Interviewer: The target is a bacterial iron-only hydrogenase system regulator: MDSRVSVISIIIKDEEAAGTVNELLHEFRQYIVGRMGIPYRERKVSIISVVLDAPGDVTSSLSGKLGMIDGVSAKTLTAKM

The starting antibody Fv, numbered sequentially along each chain, is: VH: EVQLVQSGAEVKKPGESLKISCKGSGYDFKLQFIGWVRQMPGEGLEWLGIIDLDKGRTKYSPSFQGQVTISVDKSINTAYLHWSSLKASDTAMYFCARQVYYVDDDDDDSHFYDPWGQGTLVTVSS VL: EIQMTQSPSTLSASVGDRVTITCRASQSVDSNLAWYQQKPGKAPKLLIYKASSLESGVPSRFSASGSGTEFTLTISGLQPDDFATYYCQQTEYYPLAFGQGTKVEIK

In silico complex, binder last:
Amino acid sequence: MDSRVSVISIIIKDEEAAGTVNELLHEFRQYIVGRMGIPYRERKVSIISVVLDAPGDVTSSLSGKLGMIDGVSAKTLTAKM
Amino acid sequence: EVQLVQSGAEVKKPGESLKISCKGSGYDFKLQFIGWVRQMPGEGLEWLGIIDLDKGRTKYSPSFQGQVTISVDKSINTAYLHWSSLKASDTAMYFCARQVYYVDDDDDDSHFYDPWGQGTLVTVSS
Amino acid sequence: EIQMTQSPSTLSASVGDRVTITCRASQSVDSNLAWYQQKPGKAPKLLIYKASSLESGVPSRFSASGSGTEFTLTISGLQPDDFATYYCQQTEYYPLAFGQGTKVEIK
């Protein structure tokens, strides 16, 4: 399976979901190249950008799992290469 | 090849419990999601809910919340749809489908159902 | 919740006709829309994903377009195999939702 580079943009609107998000990211840590997080208190959200280098089905799975968490939205962009 | 095989047709009476199954093959179950769809006789498709096969996390349509339970036995790659007390209005065809989360190199990600199971007809009559 | 409305509900057509089915969402779903074909007694079959992308093995007479709230499925040169019911599905927001379906019948 060919790996591809992707960015997942995660918005956490419900602070109770942050633990679940972080547990998922930890499970996929072998694929994570980097991440950045911003607790943006003015809008009452936390924002995480995660860069992955992973097979497409792994990236798709993580994106889908994040999207199933209440109070979390995620969008994934795959790099053209 | 990914395949979803559902349990056979059921004929039940109101008040009985029922658990129907959807067994998958040909994929890594820890990465996959199964959705359930109802089709009442002569009617369209209705989304019931979805389950993460690895985590057991579920989302339900508000119309079905509390009326059915979606579960998984990941040791046998099988998702279930379960009623504790059937009603005549539960008579329908029930499909499972794999929700594919497609990530493209141009635009936003997208989801769709592929493949679908063959369907399980549930008939509830007094 | 997002409401998906298909039109027409039923369409009578002859082999060789061009037919167009419309799907409207109550709010933007970007390009997260799929189209399915279902024949009596069978499971639905994926035709189109991401609003306009043709699934592998689907005949080129099928095409689709749209984004936001308005989407179309077009069959150019209708064949006997195409008499079926067609459903759109939005996949942007939970709960996911199907249109009510469009039945394409022999005139």
């Amino acid at each position: 399976m060919d790996s591809r580079v992707s960015v997942i943009s995660i918005i956490i609107k419900d602070e109770e979901a942050a633990g679940t998000v972080n547990e998922l990211l930890h499970e996929f840590r072998q694929y994570i190249v980097g991440r950045m997080g911003i607790p943006y208190r003015e809008r009452k959200v936390s924002i995480i950008s995660v860069v992955l280098d992973a097979p497409g089905d792994v990236t798709s799975s993580l994106s889908g799992k994040l999207g199933m968490i209440d109070g979390v939205s995620a969008k994934t962009l795959t790099a053209k290469m | 090849e990914v395949q979803l095989v559902q349990s056979g047709a059921e004929v039940k009476k109101p008040g009985e419990s029922l658990k129907i199954s959807c067994k998958g093959s040909g994929y890594d179950f820890k990465l996959q999601f199964i959705g359930w769809v109802r089709q009442m006789p002569g009617e369209g498709l209705e989304w019931l809910g979805i389950i993460d096969l690895d985590k057991g996390r579920t989302k339900y349509s508000p119309s079905f919340q509390g009326q059915v339970t979606i579960s998984v036995d990941k040791s046998i790659n099988t998702a279930y749809l379960h009623w504790s007390s059937l009603k005549a209005s539960d008579t329908a065809m029930y499909f499972c489908a794999r929700q594919v989360y497609y990530v493209d190199d141009d635009d936003d990600d997208s989801h769709f159902y592929d493949p679908w199971g063959q369907g399980t007809l549930v008939t509830v009559s007094s | 919740e997002i409401q998906m409305t298909q039109s027409p509900s039923t369409l009578s057509a002859s082999v060789g006709d061009r037919v167009t089915i419309t799907c409207r969402a109550s709010q933007s779903v970007d390009s997260n829309l799929a189209w399915y074909q279902q024949k009596p007694g069978k499971a639905p079959k994926l035709l189109i994903y991401k609003a306009s992308s043709l699934e592998s093995g689907v005949p080129s007479r099928f095409s689709a377009s749209g984004s936001g709230t308005e989407f179309t499925l077009t069959i150019s040169g209708l064949q006997p195999d195409d008499f079926a019911t067609y459903y759109c599905q939005q996949t942007e927001y939970y709960p996911l939702a199907f249109g009510q379906g469009t039945k394409v019948e022999i005139k």

All structures and binding effects here are predicted by computation, not measured.

The first mutant has heavy Phe33→Ser and Tyr101→His. Phe33 rests on target Gly64, Lys65 and Met68, and Tyr101 on target Ser60, Ser63 and Gly64. Predicted gain, loss or no change?

Designer: A large loss, with no reliable pose. Both rings cover a target helix, and shrinking them probably sacrifices packing. The starting design remains the baseline.

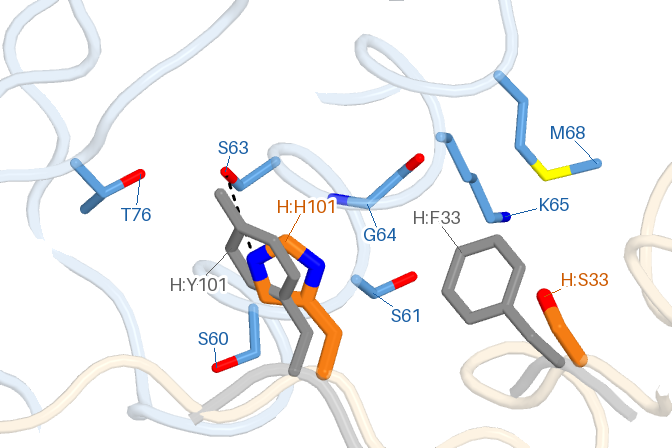
Heavy Phe33→Ser and Tyr101→His near target Ser60, Gly64 and Met68, with old side chains gray, new ones orange and target residues blue. These views use one predicted model apiece and draw its polar contacts as dashes; only those that persist from model to model count as bonds in the text.

Interviewer: Next come heavy Thr58→Tyr, Lys59→Met and Tyr101→Lys. Thr58 grazes target Met68, Lys59 packs against it and pairs with target Asp70, and Tyr101 covers the helix. True or false: predicted binding changes very little.

Designer: False; it deteriorates sharply, again without a trustworthy pose. Giving up both a salt bridge and an aromatic ring may explain it.

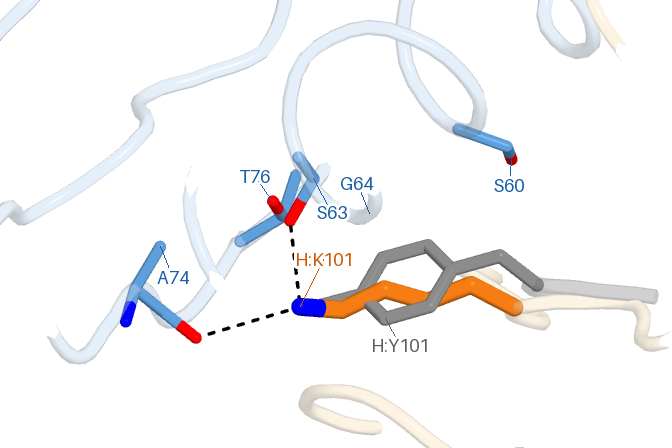
Heavy Tyr101→Lys near target Ser60, Ser63 and Gly64.

Interviewer: Take heavy Gln99→Arg and Asp108→Tyr, in CDR-H3. Gln99 has no stable contact, and Asp108 brushes target Thr76. Is modelled binding tighter, looser or the same?

Designer: Tighter, so this becomes the baseline. Arg99 skims target Gly64 and Tyr108 skims Thr76, while heavy Asp106 trades its salt bridge with target Lys80 for a hydrogen bond to that residue's backbone. These light contacts don't explain the gain.

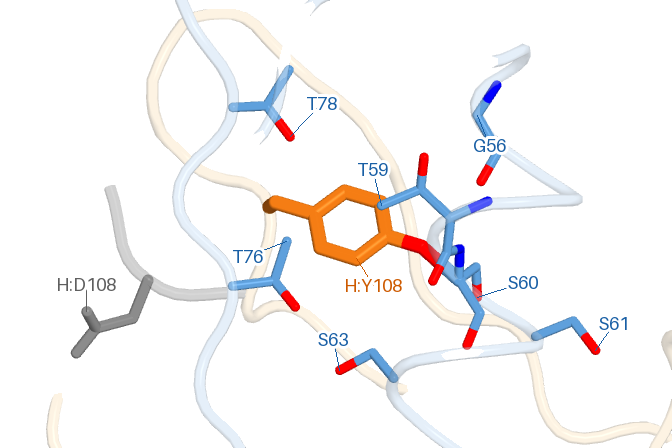
Heavy Asp108→Tyr near target Thr59, Ser60 and Thr76, with the old binder laid onto the new pose.

Interviewer: Imagine adding heavy Asp106→Pro. The aspartate hydrogen-bonds to the backbone at target Thr78 and Lys80. How would predicted affinity compare?

Designer: Higher, and we carry it forward. Pro106 only brushes target Thr76, Leu77 and Thr78, but heavy Arg99 gains hydrogen bonds to target Ser60. Heavy Tyr101 shifts toward target Gly56, and a few other loop contacts go. Proline restricts the backbone, so it may settle CDR-H3 into a better shape.

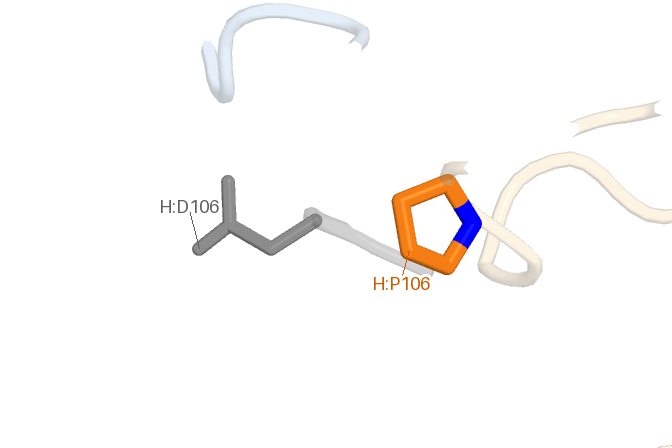
Heavy Asp106→Pro, with the old binder laid onto the new pose and no target residue near enough to draw.

Interviewer: Heavy Ile51 just reaches target Met68. Is Ile51→Ser a predicted gain, loss or no change?

Designer: A loss. Serine touches Met68 just as lightly and CDR-H3 even gains contacts, so the interface offers no explanation. Isoleucine may support CDR-H2 from within.

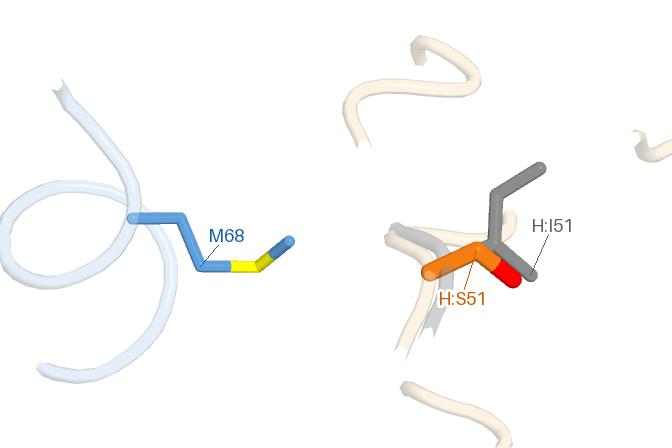
Heavy Ile51→Ser near target Met68.

Interviewer: Consider heavy Lys55→Trp, Tyr101→Ser and Tyr108→Gln. Lys55 pairs with target Glu27. Tyr101 now lies on target Gly56, Asp57 and Ser60, and Tyr108 on target Gly56, Thr59, Ser60 and Thr76. True or false: computed binding hardly moves.

Designer: False; it falls steeply. Trp55 packs on target Glu23 and Leu24 without the salt bridge, Ser101 holds only Ser60, and Gln108 only Thr76. Small polar side chains probably cannot replace the rings' broad coverage, though the three effects are entangled.

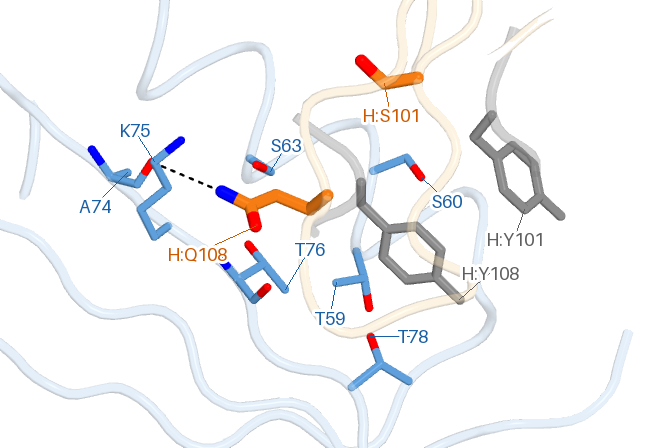
Heavy Tyr108→Gln and Tyr101→Ser near target Thr59, Ser60 and Thr76.

Interviewer: Light Tyr94 lies against target Met68. What is the predicted verdict on Tyr94→His: tighter, looser or the same?

Designer: Looser. Histidine leaves Met68 and only grazes target Gly67. Methionine packs well against aromatic faces, and the smaller, more polar ring seems a poorer partner.

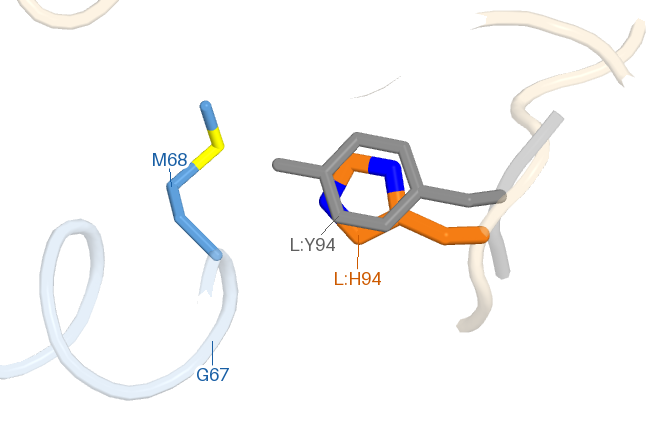
Light Tyr94→His near target Gly67 and Met68.

Interviewer: Suppose we make heavy Asp52→Trp and Arg99→Ser. Asp52 forms a salt bridge with target Lys65, and Arg99 hydrogen-bonds to target Ser60. How would expected affinity compare?

Designer: Much lower, with no dependable pose. Tryptophan cannot balance the lysine's charge, and serine probably falls short of Ser60. Either could be responsible.

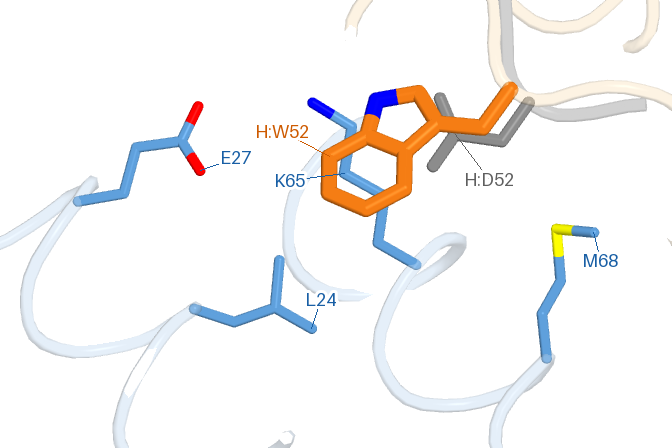
Heavy Asp52→Trp near target Glu27, Lys65 and Met68.

Interviewer: Now heavy Tyr108→Glu alone, replacing the ring on target Gly56, Thr59, Ser60 and Thr76. Predicted gain, loss or no change?

Designer: A loss. Glutamate keeps only a faint touch on Thr76, and heavy Arg99 and Tyr101 lose contacts too. This uncharged patch appears to suit a broad ring better than a carboxylate, which prefers water.

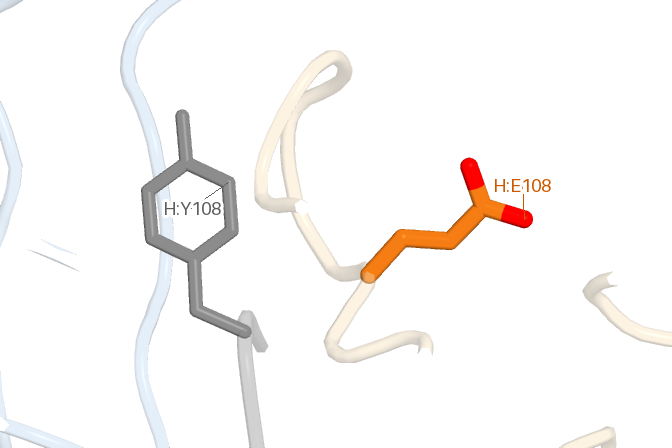
Heavy Tyr108→Glu, with the old binder laid onto the new pose and no target residue near enough to draw.

Interviewer: Another mutant combines heavy Phe29→Val and Val103→Glu with light Ser31→Asp. Only Val103 touches the target, lightly, at Arg4. True or false: predicted binding stays much the same.

Designer: False; it improves, and all three join the baseline. Glu103 forms a salt bridge and a backbone hydrogen bond with target Arg4 and packs on target Met1. Heavy Pro106 also gains a backbone bond to target Thr78. The charge pair is the likeliest cause, since Val29 and Asp31 make no lasting contact, but no mutant isolates it.

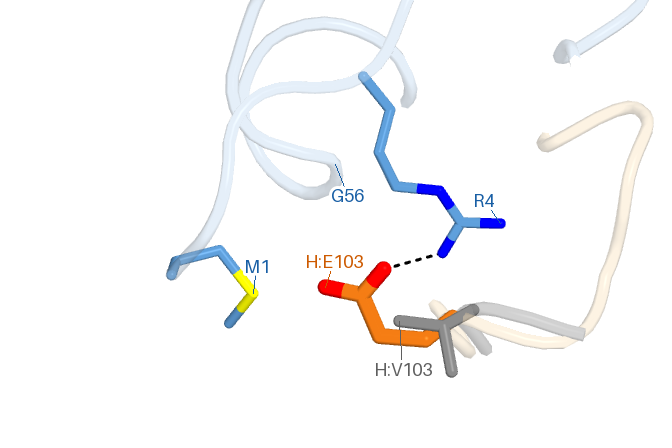
Heavy Val103→Glu near target Met1 and Arg4.

Interviewer: How about heavy Ile50→Tyr and Tyr108→Asp with light Tyr94→Asn? Ile50 and Tyr94 pack on target Met68, while Tyr108's patch now includes target Thr78. Tighter, looser or the same in the model?

Designer: Far looser. Tyr50 still meets Met68, but Asn94 loses the target and Asp108 only skims it. That fits the earlier losses from replacing either tyrosine alone.

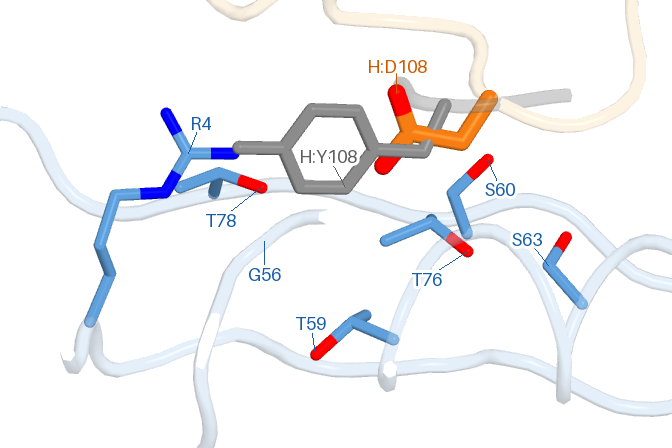
Heavy Tyr108→Asp near target Ser60, Ser63 and Thr76.

Interviewer: Picture heavy Leu31→Gly, Ile50→Trp and Tyr108→His. Leu31 sits on target Val58 and Ser61, Ile50 on target Met68, and Tyr108 on its usual patch. Where would predicted affinity land?

Designer: Much lower. His108 keeps most of the patch and Trp50 stays on Met68, but Gly31 scarcely reaches Ser61. Heavy Lys30 loses its bond to target Lys65, and heavy Lys59 its bridge to target Asp70. Lost leucine packing or crowding by tryptophan could be the cause.

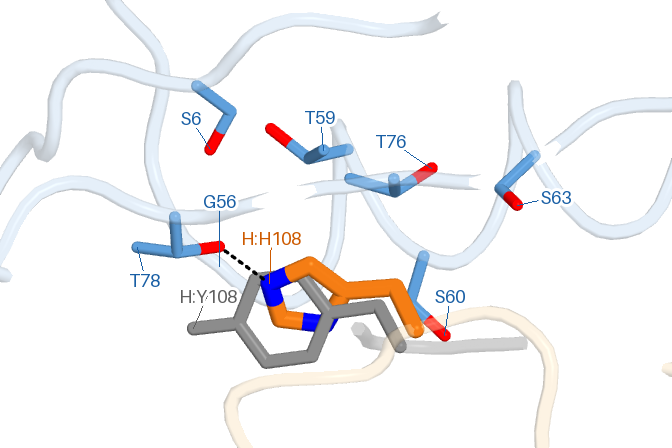
Heavy Tyr108→His near target Thr59, Ser60, Thr76 and Thr78.

Interviewer: Heavy His111 has no regular target contact. Is His111→Val a predicted gain, loss or no change?

Designer: No real change, so the baseline stays. Valine makes no lasting contact either, which probably explains the tolerance.

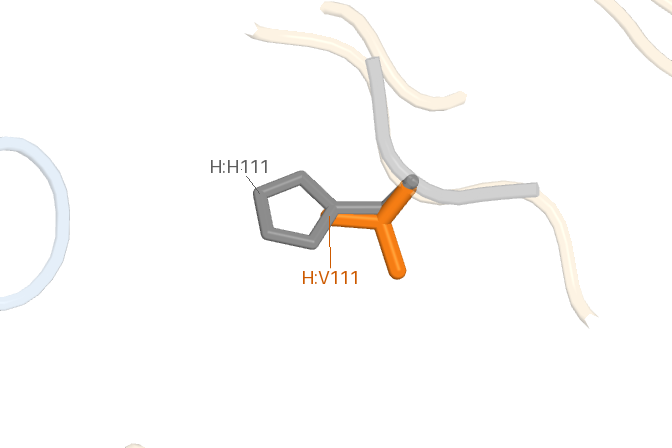
Heavy His111→Val, with no target residue near enough to draw.

Interviewer: Pair heavy His111→Val with Tyr113→Phe, both away from the target. True or false: computed binding changes very little.

Designer: True, and we keep neither. Both stay out of contact. Heavy Tyr101 slips off target Met1, apparently at little cost.

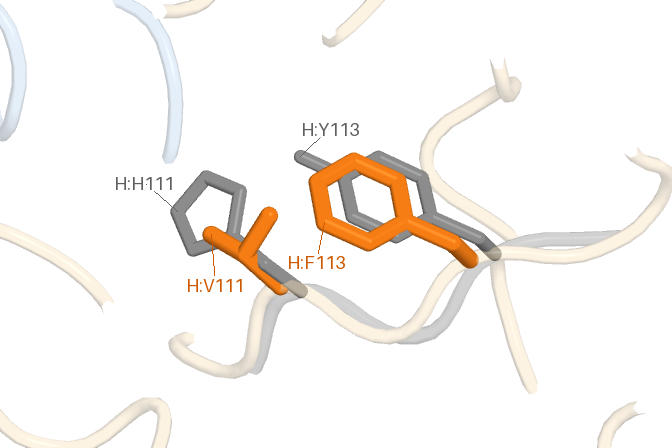
Heavy His111→Val and Tyr113→Phe, with no target residue near enough to draw.

Interviewer: Take heavy Lys59→Tyr with light Tyr94→Leu. Both old residues pack on target Met68, and Lys59 also pairs with target Asp70. Your predicted verdict?

Designer: Looser. Both replacements still touch Met68, but the salt bridge is gone. Nonpolar contact alone seems insufficient here, though leucine may also fit less well than tyrosine.

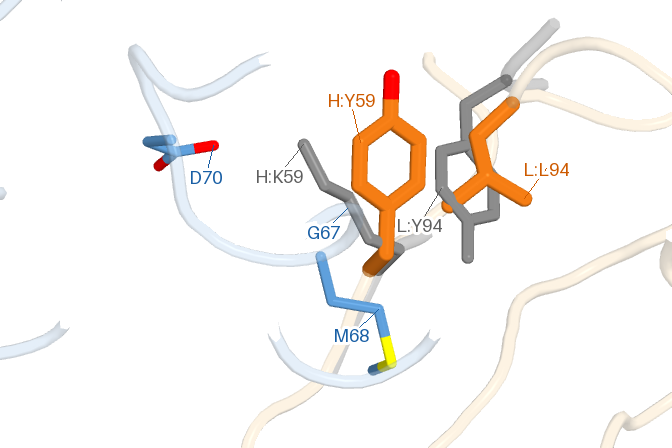
Heavy Lys59→Tyr and light Tyr94→Leu near target Gly67, Met68 and Asp70.

Interviewer: Imagine heavy Val100→Ala and Ser110→Pro, where neither old residue holds the target. How would expected affinity compare?

Designer: Roughly unchanged, so the baseline holds. Pro110 brushes target Ser60, heavy Pro106 loses its bonds to target Thr78, and heavy Glu103 nears the like-charged target Asp2. The contacts don't explain why this costs so little.

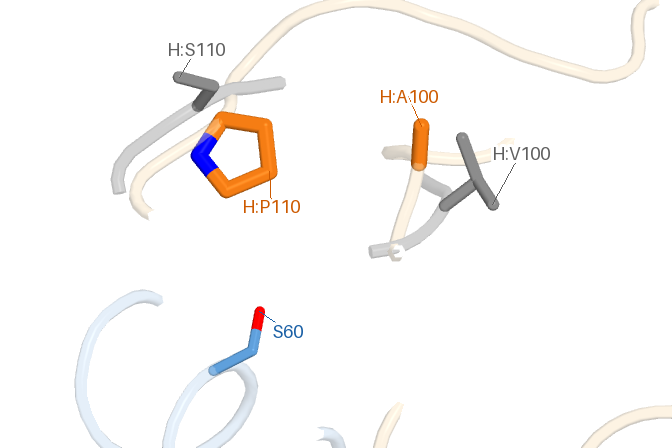
Heavy Val100→Ala and Ser110→Pro near target Ser60.

Interviewer: Heavy Gly56 makes no consistent target contact. Predicted gain, loss or no change from Gly56→Ser?

Designer: Essentially no change. Serine also stays clear of the target, and CDR-H2 seems to have room for it.

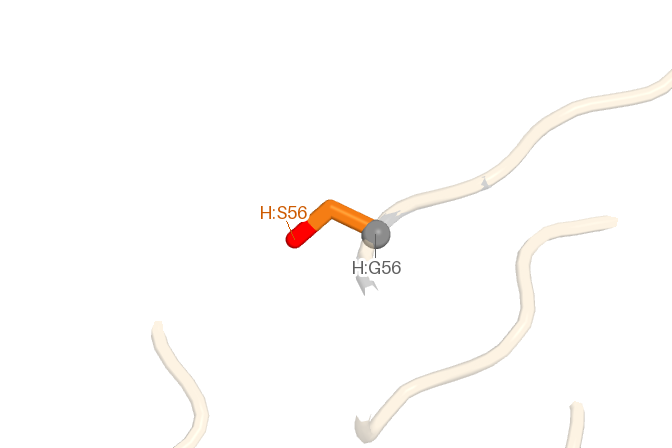
Heavy Gly56→Ser, with no target residue near enough to draw.

Interviewer: Which design is best overall?

Designer: The baseline carrying heavy Phe29→Val, Gln99→Arg, Val103→Glu, Asp106→Pro and Asp108→Tyr, plus light Ser31→Asp. It is predicted to bind far better than the start, with a confidently modelled interface.

Its sequence is: VH: EVQLVQSGAEVKKPGESLKISCKGSGYDVKLQFIGWVRQMPGEGLEWLGIIDLDKGRTKYSPSFQGQVTISVDKSINTAYLHWSSLKASDTAMYFCARRVYYEDDPDYDSHFYDPWGQGTLVTVSS VL: EIQMTQSPSTLSASVGDRVTITCRASQSVDDNLAWYQQKPGKAPKLLIYKASSLESGVPSRFSASGSGTEFTLTISGLQPDDFATYYCQQTEYYPLAFGQGTKVEIK

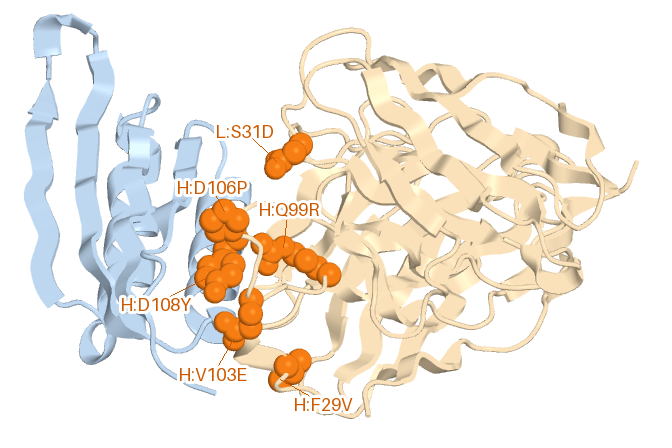
The final complex, with the target pale blue, the binder pale orange and side chains that differ from the start as orange spheres.

Interviewer: What does this target want from a binder?

Designer: The predictions favor broad side chains over the small residues of the target helix from Gly56 to Gly64: heavy Tyr108, Tyr101, Phe33 and Leu31. Target Met68 is cradled by heavy Phe33, Ile50 and light Tyr94. Single mutations directly support the tyrosines at heavy 108 and light 94.

Around that packing, they favor complementary charges: heavy Glu103 for target Arg4, heavy Asp52 and Asp54 for target Lys65, heavy Lys55 for target Glu27, heavy Lys59 for target Asp70, and light Glu92 for target Lys75. In CDR-H3, they favor proline at 106, with Arg99 hydrogen-bonding to target Ser60.

They argue against shrinking the contact rings, putting an acid at heavy 108, giving up salt bridges for bulk, or making heavy Ile51 small and polar. The mutations tried at heavy 56, 100, 110, 111 and 113 are tolerated but bring no predicted gain.